# Side-chain recognition between a minibinder and a GerMN domain-containing protein

The target was a GerMN domain-containing protein from Actinomycetes. Its binding site combined a patch of strands, the adjoining loops and a helical glutamate.

Target sequence: MSARWVRATAVALALAAGALTSGCGVGPSGVEDGGEAPTGLAGGPTLYFVDDGGRLRPDTRDTGRLGTVLGAIQLLMADVDPTEAGLHSEIPPTTTRTVVEDAGDYVTIYLPLRSAEISPVGMDQIICTAAAVVAASGRGVADVAIAVRPTHGDVVTRPCPVVG

Starting minibinder, 78 residues: NPLSEFSDEALHNILIILHAAAHGEGPEEMDEFDRKAMEEVMKLVKEKGKDAVMRAASALIVDPEIVKRFEEIVNEYQ

In silico complex, binder last:
């Protein structure tokens, strides 16, 4: 009786090992296109820039991994050029880093800027860039409170108008 | 990580004074809001040491002139 159950268990383990091999053999991001560079697999964070009409436009960066909210915000603020022509940032350039607390169910972004130094749409660039990372990480954007805290001025807690 | 010693509120107060330093603002230009943040930074200096606060400031900004201005502000308040 026990010997036949052991043999059946061994066959099931062999099948599971085959599945684990395909799972374990994937690249560092867990899912990858083995025939192409991983630019199409969570190739990087989506940054939000502004068009001439004042509308937010996504720009997914090819950094090789999604990264953190902190990493995405620092990339957004690093004066990088958008990949599409006709986009700009309304966030003033700064060499001071942001601080981000990501507690899972809330994210707080501490800006090295006064609220008066950033336009409402510039603030939305930050909120939406953070929201895009939250969404891409598999969290429900509605389930994560995103707050932006300038050096001076009120905390901004409004939702991203275009994510979610 | 030089930031991990500090709460997010502590880092917020450091950012307020770094912003003042980045704009060339000294104690004479600081309003009551800036002065409250400076009091909190000086508490951090007493509790964790000036070197720990300076490492945090240097991790938050790479511009050596702004870091130098930040240190000058801290030294003036000691």

All structures were predicted, and every verdict on binding was computed from them rather than measured.

The binder's first helix lay across target Val99, Glu101, Tyr110, Arg149 and Thr151, reaching Arg114 and Glu117. Its second helix met target Thr151 and His152, while its third helix and the following loop ran beside target Thr95 to Arg97. Each mutant was compared with the parent sequence, meaning the best design up to that point.

## Leucine 60 to phenylalanine

The predicted effect of changing leucine 60 to phenylalanine was unfavorable. In the third helix, Leu60 had shared a backbone hydrogen bond with target Arg97. The mutant could not be placed reliably, leaving the cause uncertain.

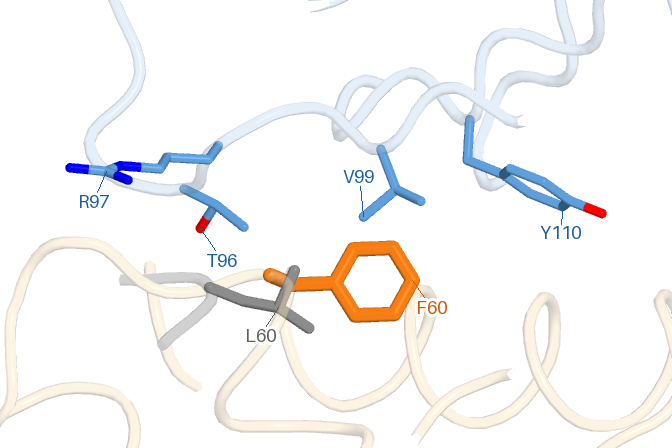
Leucine 60 to phenylalanine, with the old side chain gray, the new one orange, and target Thr96, Arg97, Val99 and Tyr110 blue. Here and below, any dashes link polar atoms that lie close in one sampled model; some don't hold up in repeat predictions, and the text doesn't count them.

## Histidine 19 to glutamate

Changing histidine 19 to glutamate lowered predicted affinity. From the first helix, His19 had rested against target Arg114 and Glu117, hydrogen-bonding to the latter. No dependable binding mode emerged, possibly because the new carboxylate would face another acid.

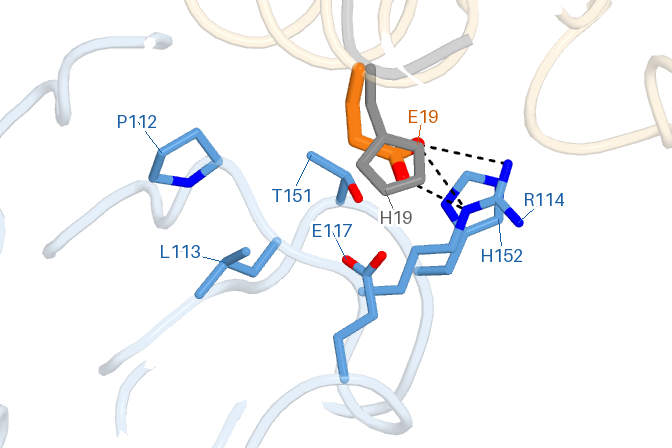
Histidine 19 to glutamate, with target Leu113, Arg114 and Glu117.

## Leucine 60 to serine

With leucine 60 changed to serine, the binder was predicted to underperform the parent sequence. Its placement was uncertain. Serine retains the backbone atoms that bonded to target Arg97, so the leucine side chain probably mattered too.

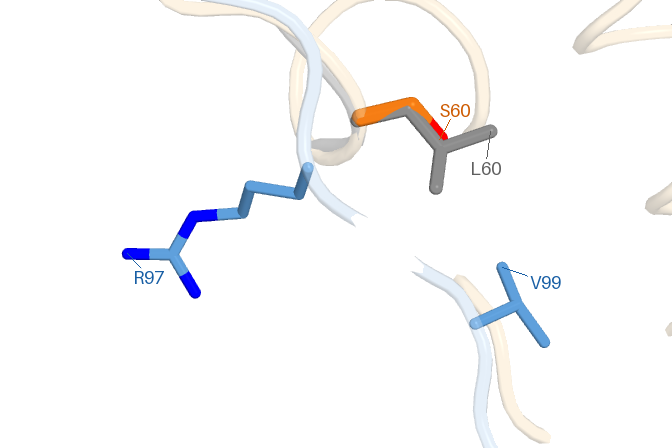
Leucine 60 to serine, overlaid on the parent's pose beside target Arg97 and Val99.

## Histidine 12 to glutamate

Histidine 12 to glutamate gave a weaker predicted binder. His12, in the first helix, had touched target Tyr110, Arg149 and Thr151 and hydrogen-bonded to the arginine. The mutant yielded no convincing complex, suggesting that a complementary charge could not replace the ring's fit.

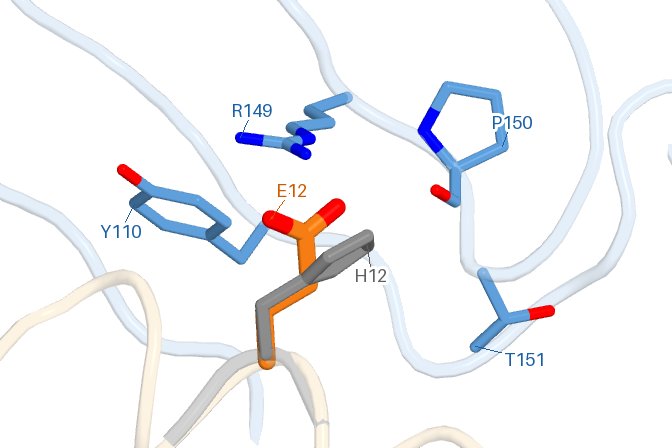
Histidine 12 to glutamate, overlaid on the parent's pose beside target Tyr110, Arg149 and Thr151.

## Isoleucine 16 to valine

Isoleucine 16 to valine brought a large predicted improvement and was carried forward. Both side chains reached target Thr151 from the first helix. Valine is one carbon smaller, but the unchanged contact did not explain the gain.

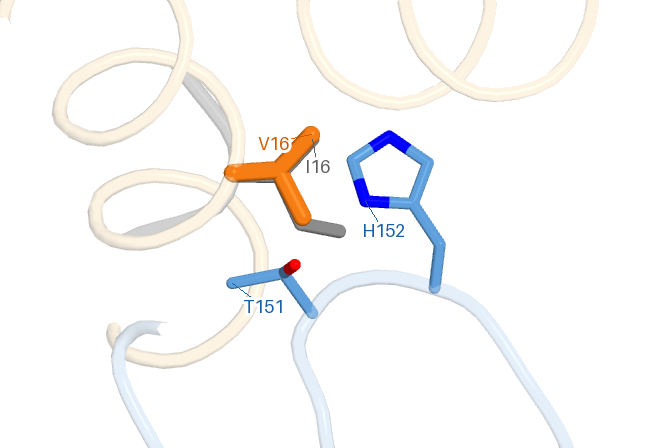
Isoleucine 16 to valine, with target Thr151 and His152.

## Aspartate 8 to methionine

The computed verdict on aspartate 8 to methionine was strongly favorable, and the edit joined Val16 in the parent sequence. Both residues lay against target Glu101 and Tyr110, but aspartate put a negative charge close to the glutamate. Methionine probably relieved that repulsion while preserving the first helix's packing.

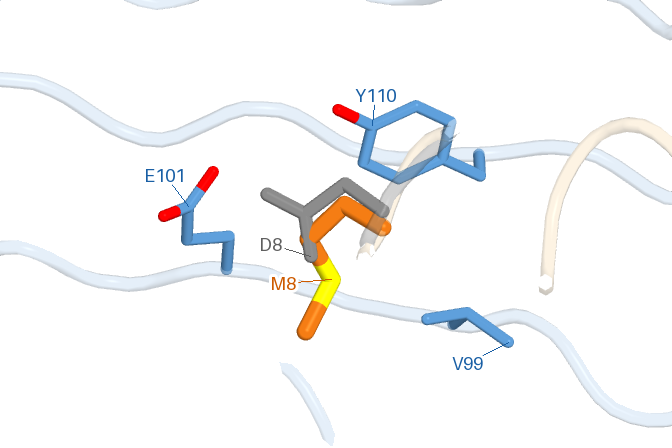
Aspartate 8 to methionine, with target Val99, Glu101 and Tyr110.

## Histidine 12 to phenylalanine

Histidine 12 to phenylalanine sharply lowered predicted affinity. The new ring retained target Tyr110, Arg149 and Thr151 as neighbors and added Pro150, while binder Glu25 gained a salt bridge to target Arg114. These additions apparently could not make up for histidine's compact, polar ring.

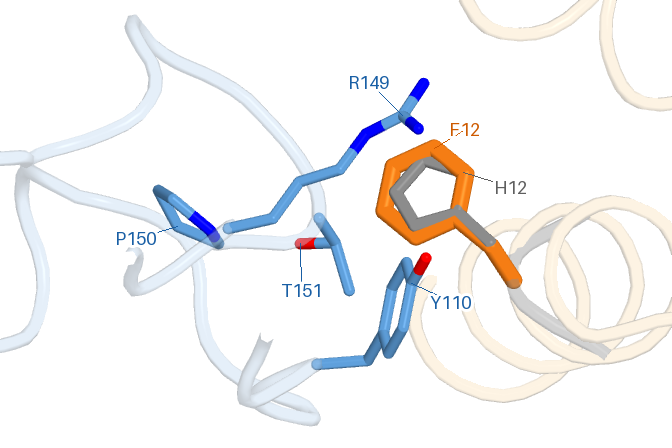
Histidine 12 to phenylalanine, overlaid in the mutant's pose with target Tyr110, Arg149, Pro150 and Thr151.

## Leucine 60 to asparagine

The mutant carrying leucine 60 to asparagine fell short of the parent sequence in modelled binding. The backbone bond to target Arg97 survived, but binder Ile61 lost contact with target Thr95. Leucine may have helped position the neighboring loop.

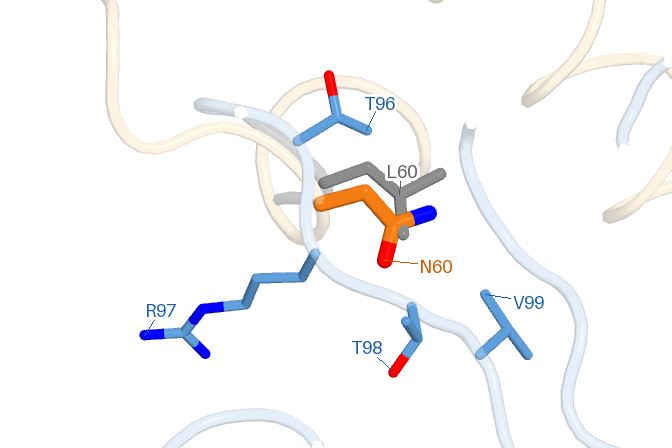
Leucine 60 to asparagine, with target Thr96 through Val99.

## Valine 16 to tyrosine

Valine 16 to tyrosine produced a much weaker predicted binder. Valine had sat against target Thr151, whereas the mutant found no reliable orientation. The aromatic ring was probably too large for that space.

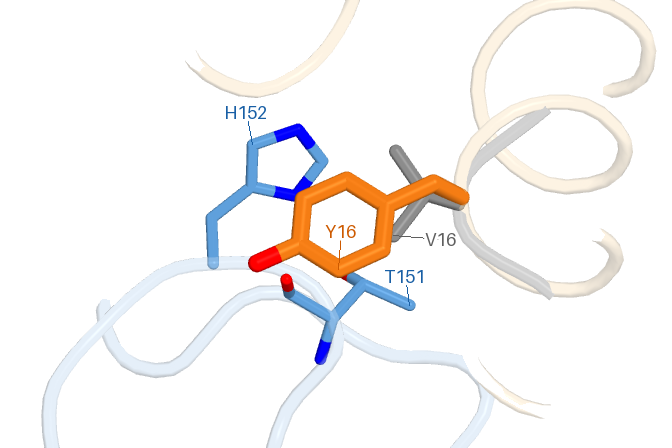
Valine 16 to tyrosine, overlaid on the parent's pose beside target Thr151 and His152.

## Glutamate 9 to tryptophan

Glutamate 9 to tryptophan was a step back in predicted binding. Glu9, in the first helix, had formed a salt bridge with target Arg149, and tryptophan found no lasting partner. Losing that pair likely outweighed a bridge gained between binder Glu25 and target Arg114.

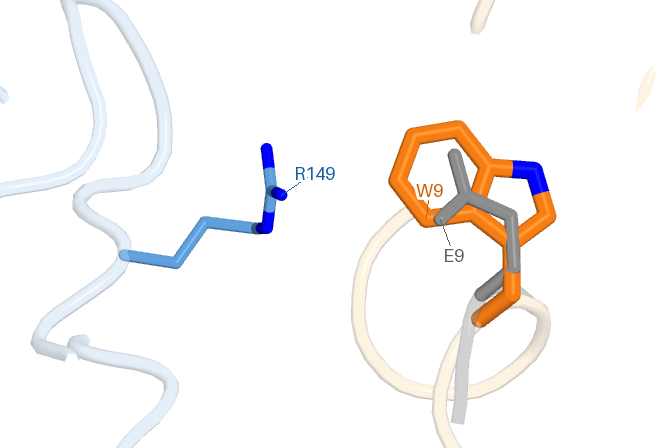
Glutamate 9 to tryptophan, with target Arg149.

## Leucine 60 to isoleucine

Leucine 60 to isoleucine was computed to be unfavorable. Isoleucine kept the backbone bond to target Arg97 and reached Val99, and binder Val62 also met that arginine. However, binder Ile61 again parted from target Thr95, suggesting that leucine's shape mattered to the loop.

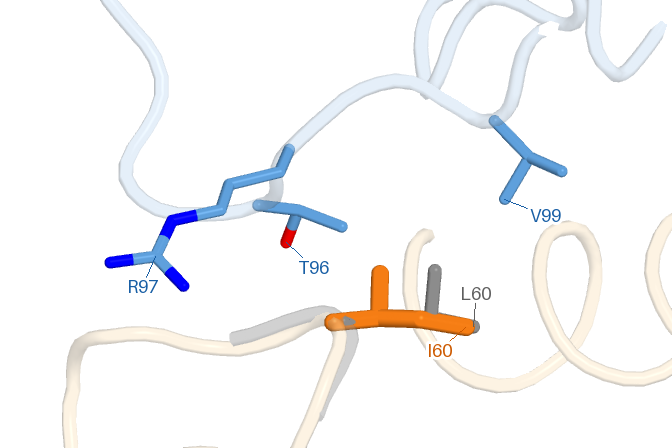
Leucine 60 to isoleucine, overlaid in the mutant's pose with target Thr96, Arg97 and Val99.

## Alanine 59 to lysine

Alanine 59 to lysine left predicted affinity about the same and was not retained. In the third helix, alanine had only grazed target Arg97, whereas lysine hydrogen-bonded to it through the backbone, and the binder shifted. Such a bond makes no direct use of lysine's charge.

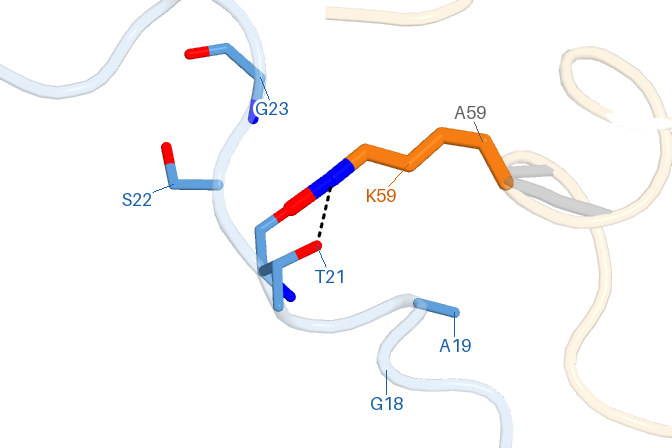
Alanine 59 to lysine, overlaid in the mutant's pose with target Gly18, Ala19, Thr21, Ser22 and Gly23.

## Valine 16 to isoleucine

Returning valine 16 to isoleucine roughly matched the parent sequence in predicted binding, so valine stayed. Both touched target Thr151. Valine's earlier advantage may have depended on context, since binder Met8 had by now replaced aspartate.

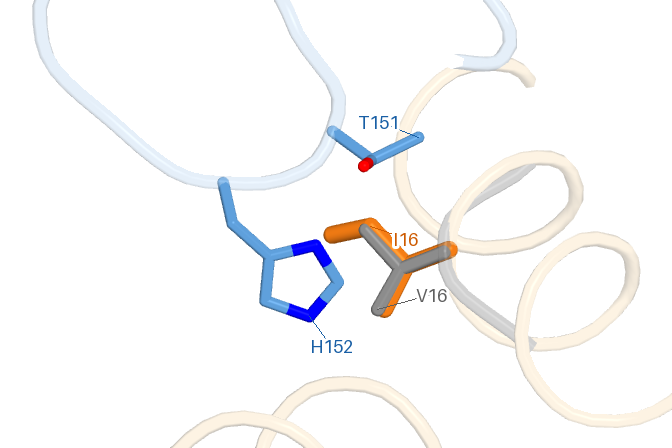
Valine 16 to isoleucine, with target Thr151 and His152.

## Histidine 12 to arginine

Histidine 12 to arginine gave a far weaker binder in the model. Arginine still lay against target Tyr110 and Arg149 but lost Thr151. Its positive charge sat close to that of Arg149, making repulsion a likely cause.

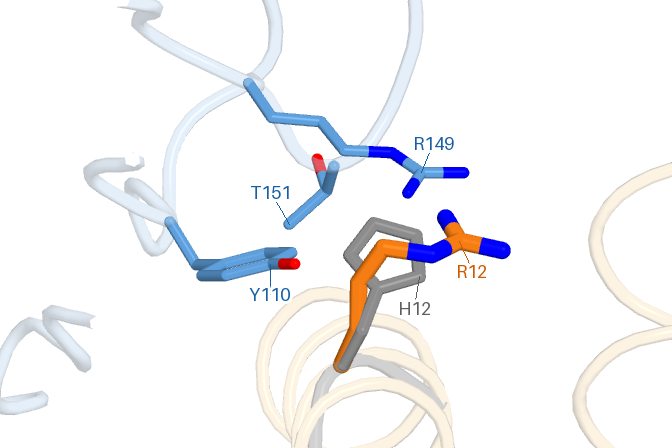
Histidine 12 to arginine, overlaid in the mutant's pose with target Tyr110, Arg149 and Thr151.

## Methionine 8 to isoleucine

Methionine 8 to isoleucine caused a large predicted regression. Contacts with target Glu101 and Tyr110 persisted, but the binder moved. Neutrality alone seemed insufficient, and branched isoleucine may have fitted less readily than flexible methionine.

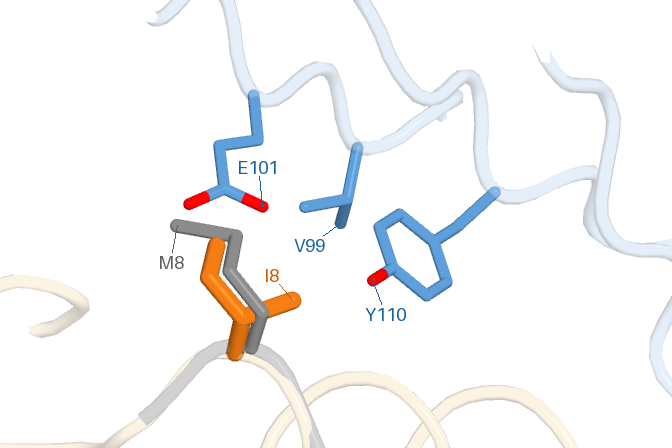
Methionine 8 to isoleucine, with target Val99, Glu101 and Tyr110.

## Histidine 12 to tyrosine

The prediction for histidine 12 to tyrosine was unfavorable. Tyrosine kept histidine's neighbors and added target Pro150, hydrogen-bonding to its backbone. Elsewhere, binder His19 traded packing against target Glu117 for Thr151, binder Asp31 replaced Asp34 in bonding to target His152, and binder Glu25 paired with target Arg114. Accommodating the larger ring may have cost more than it returned.

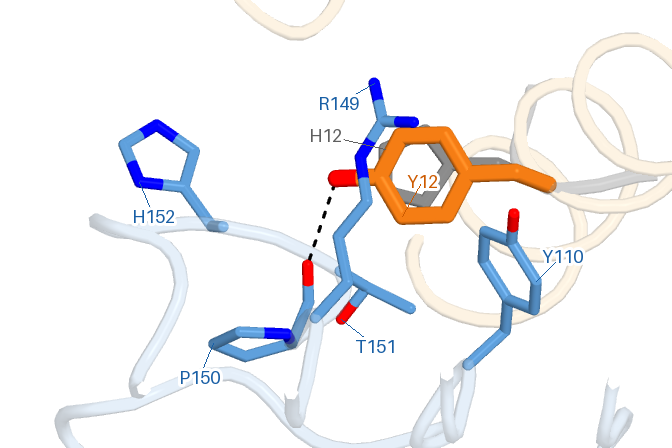
Histidine 12 to tyrosine, with target Tyr110 and Arg149 through His152.

## Isoleucine 61 to tyrosine

Isoleucine 61 to tyrosine greatly reduced predicted affinity. This loop residue still rested on target Thr95 and Thr96 and gained a hydrogen bond to Thr95. The contacts did not account for the loss, although the rigid ring's bulk may have contributed.

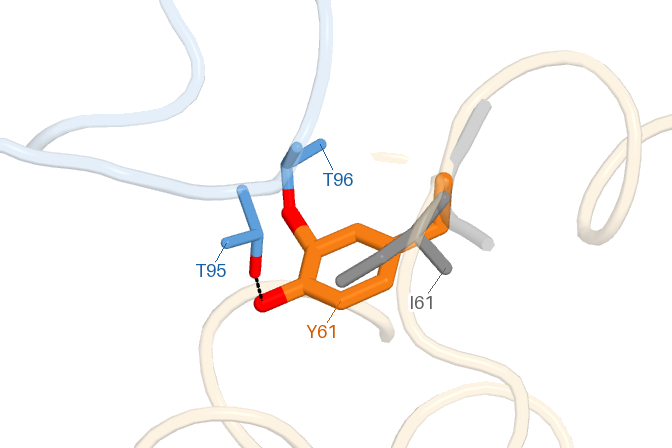
Isoleucine 61 to tyrosine, with target Thr95 and Thr96.

## Isoleucine 61 to glutamine

Isoleucine 61 to glutamine made a stronger predicted binder and was kept. Where isoleucine had only packed, glutamine hydrogen-bonded to target Thr95 and Thr96 while still resting on the former. Binder Asp63 also reached that residue, although binder His19 lost target Leu113. A flexible amide plausibly suited this polar loop better than a hydrocarbon did.

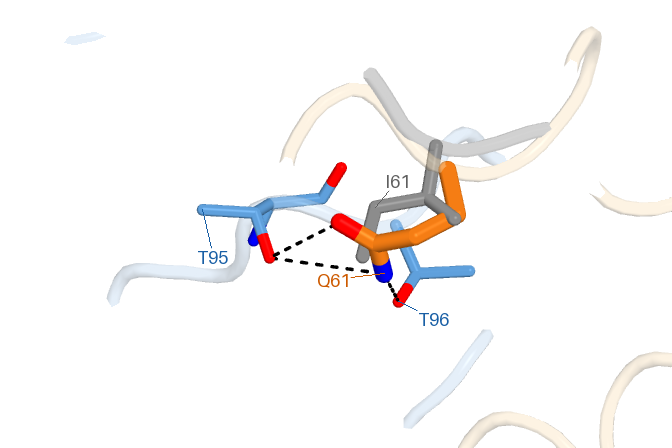
Isoleucine 61 to glutamine, overlaid in the mutant's pose with target Thr95 and Thr96.

## What the target wants from a binder

The best design combined aspartate 8 to methionine, isoleucine 16 to valine and isoleucine 61 to glutamine, and far surpassed the start in predicted binding.

Final sequence: NPLSEFSMEALHNILVILHAAAHGEGPEEMDEFDRKAMEEVMKLVKEKGKDAVMRAASALQVDPEIVKRFEEIVNEYQ

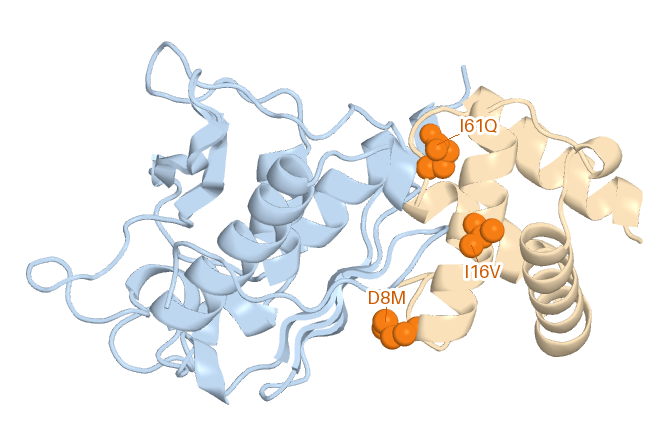
The final complex, with the target pale blue, the binder pale orange, and binder Met8, Val16 and Gln61 side chains as orange spheres.

Along the binder's first helix, the predictions favored flexible, uncharged Met8 against target Glu101 and Tyr110, acidic Glu9 opposite target Arg149, and compact, polar His12 against target Tyr110 and Arg149. They also favored a modest aliphatic residue at position 16 beside target Thr151, and His19 bonded to target Glu117. Farther along, they preferred leucine at position 60, whose backbone met target Arg97, and a flexible hydrogen-bonding side chain at 61 for target Thr95 and Thr96. Binder Leu11 and Leu15 covered target Val99, and binder Phe33 and Asp34 engaged target His152, but these were never varied.

The predictions disfavored like charges near target Glu101, Glu117 or Arg149, bulky aromatic replacements at binder positions 9, 12, 16, 60 and 61, and isoleucine at 8 or 60. Glutamate at 12 and small polar residues at 60 also fared poorly. Matching local shape and charge appeared to matter more than adding contacts.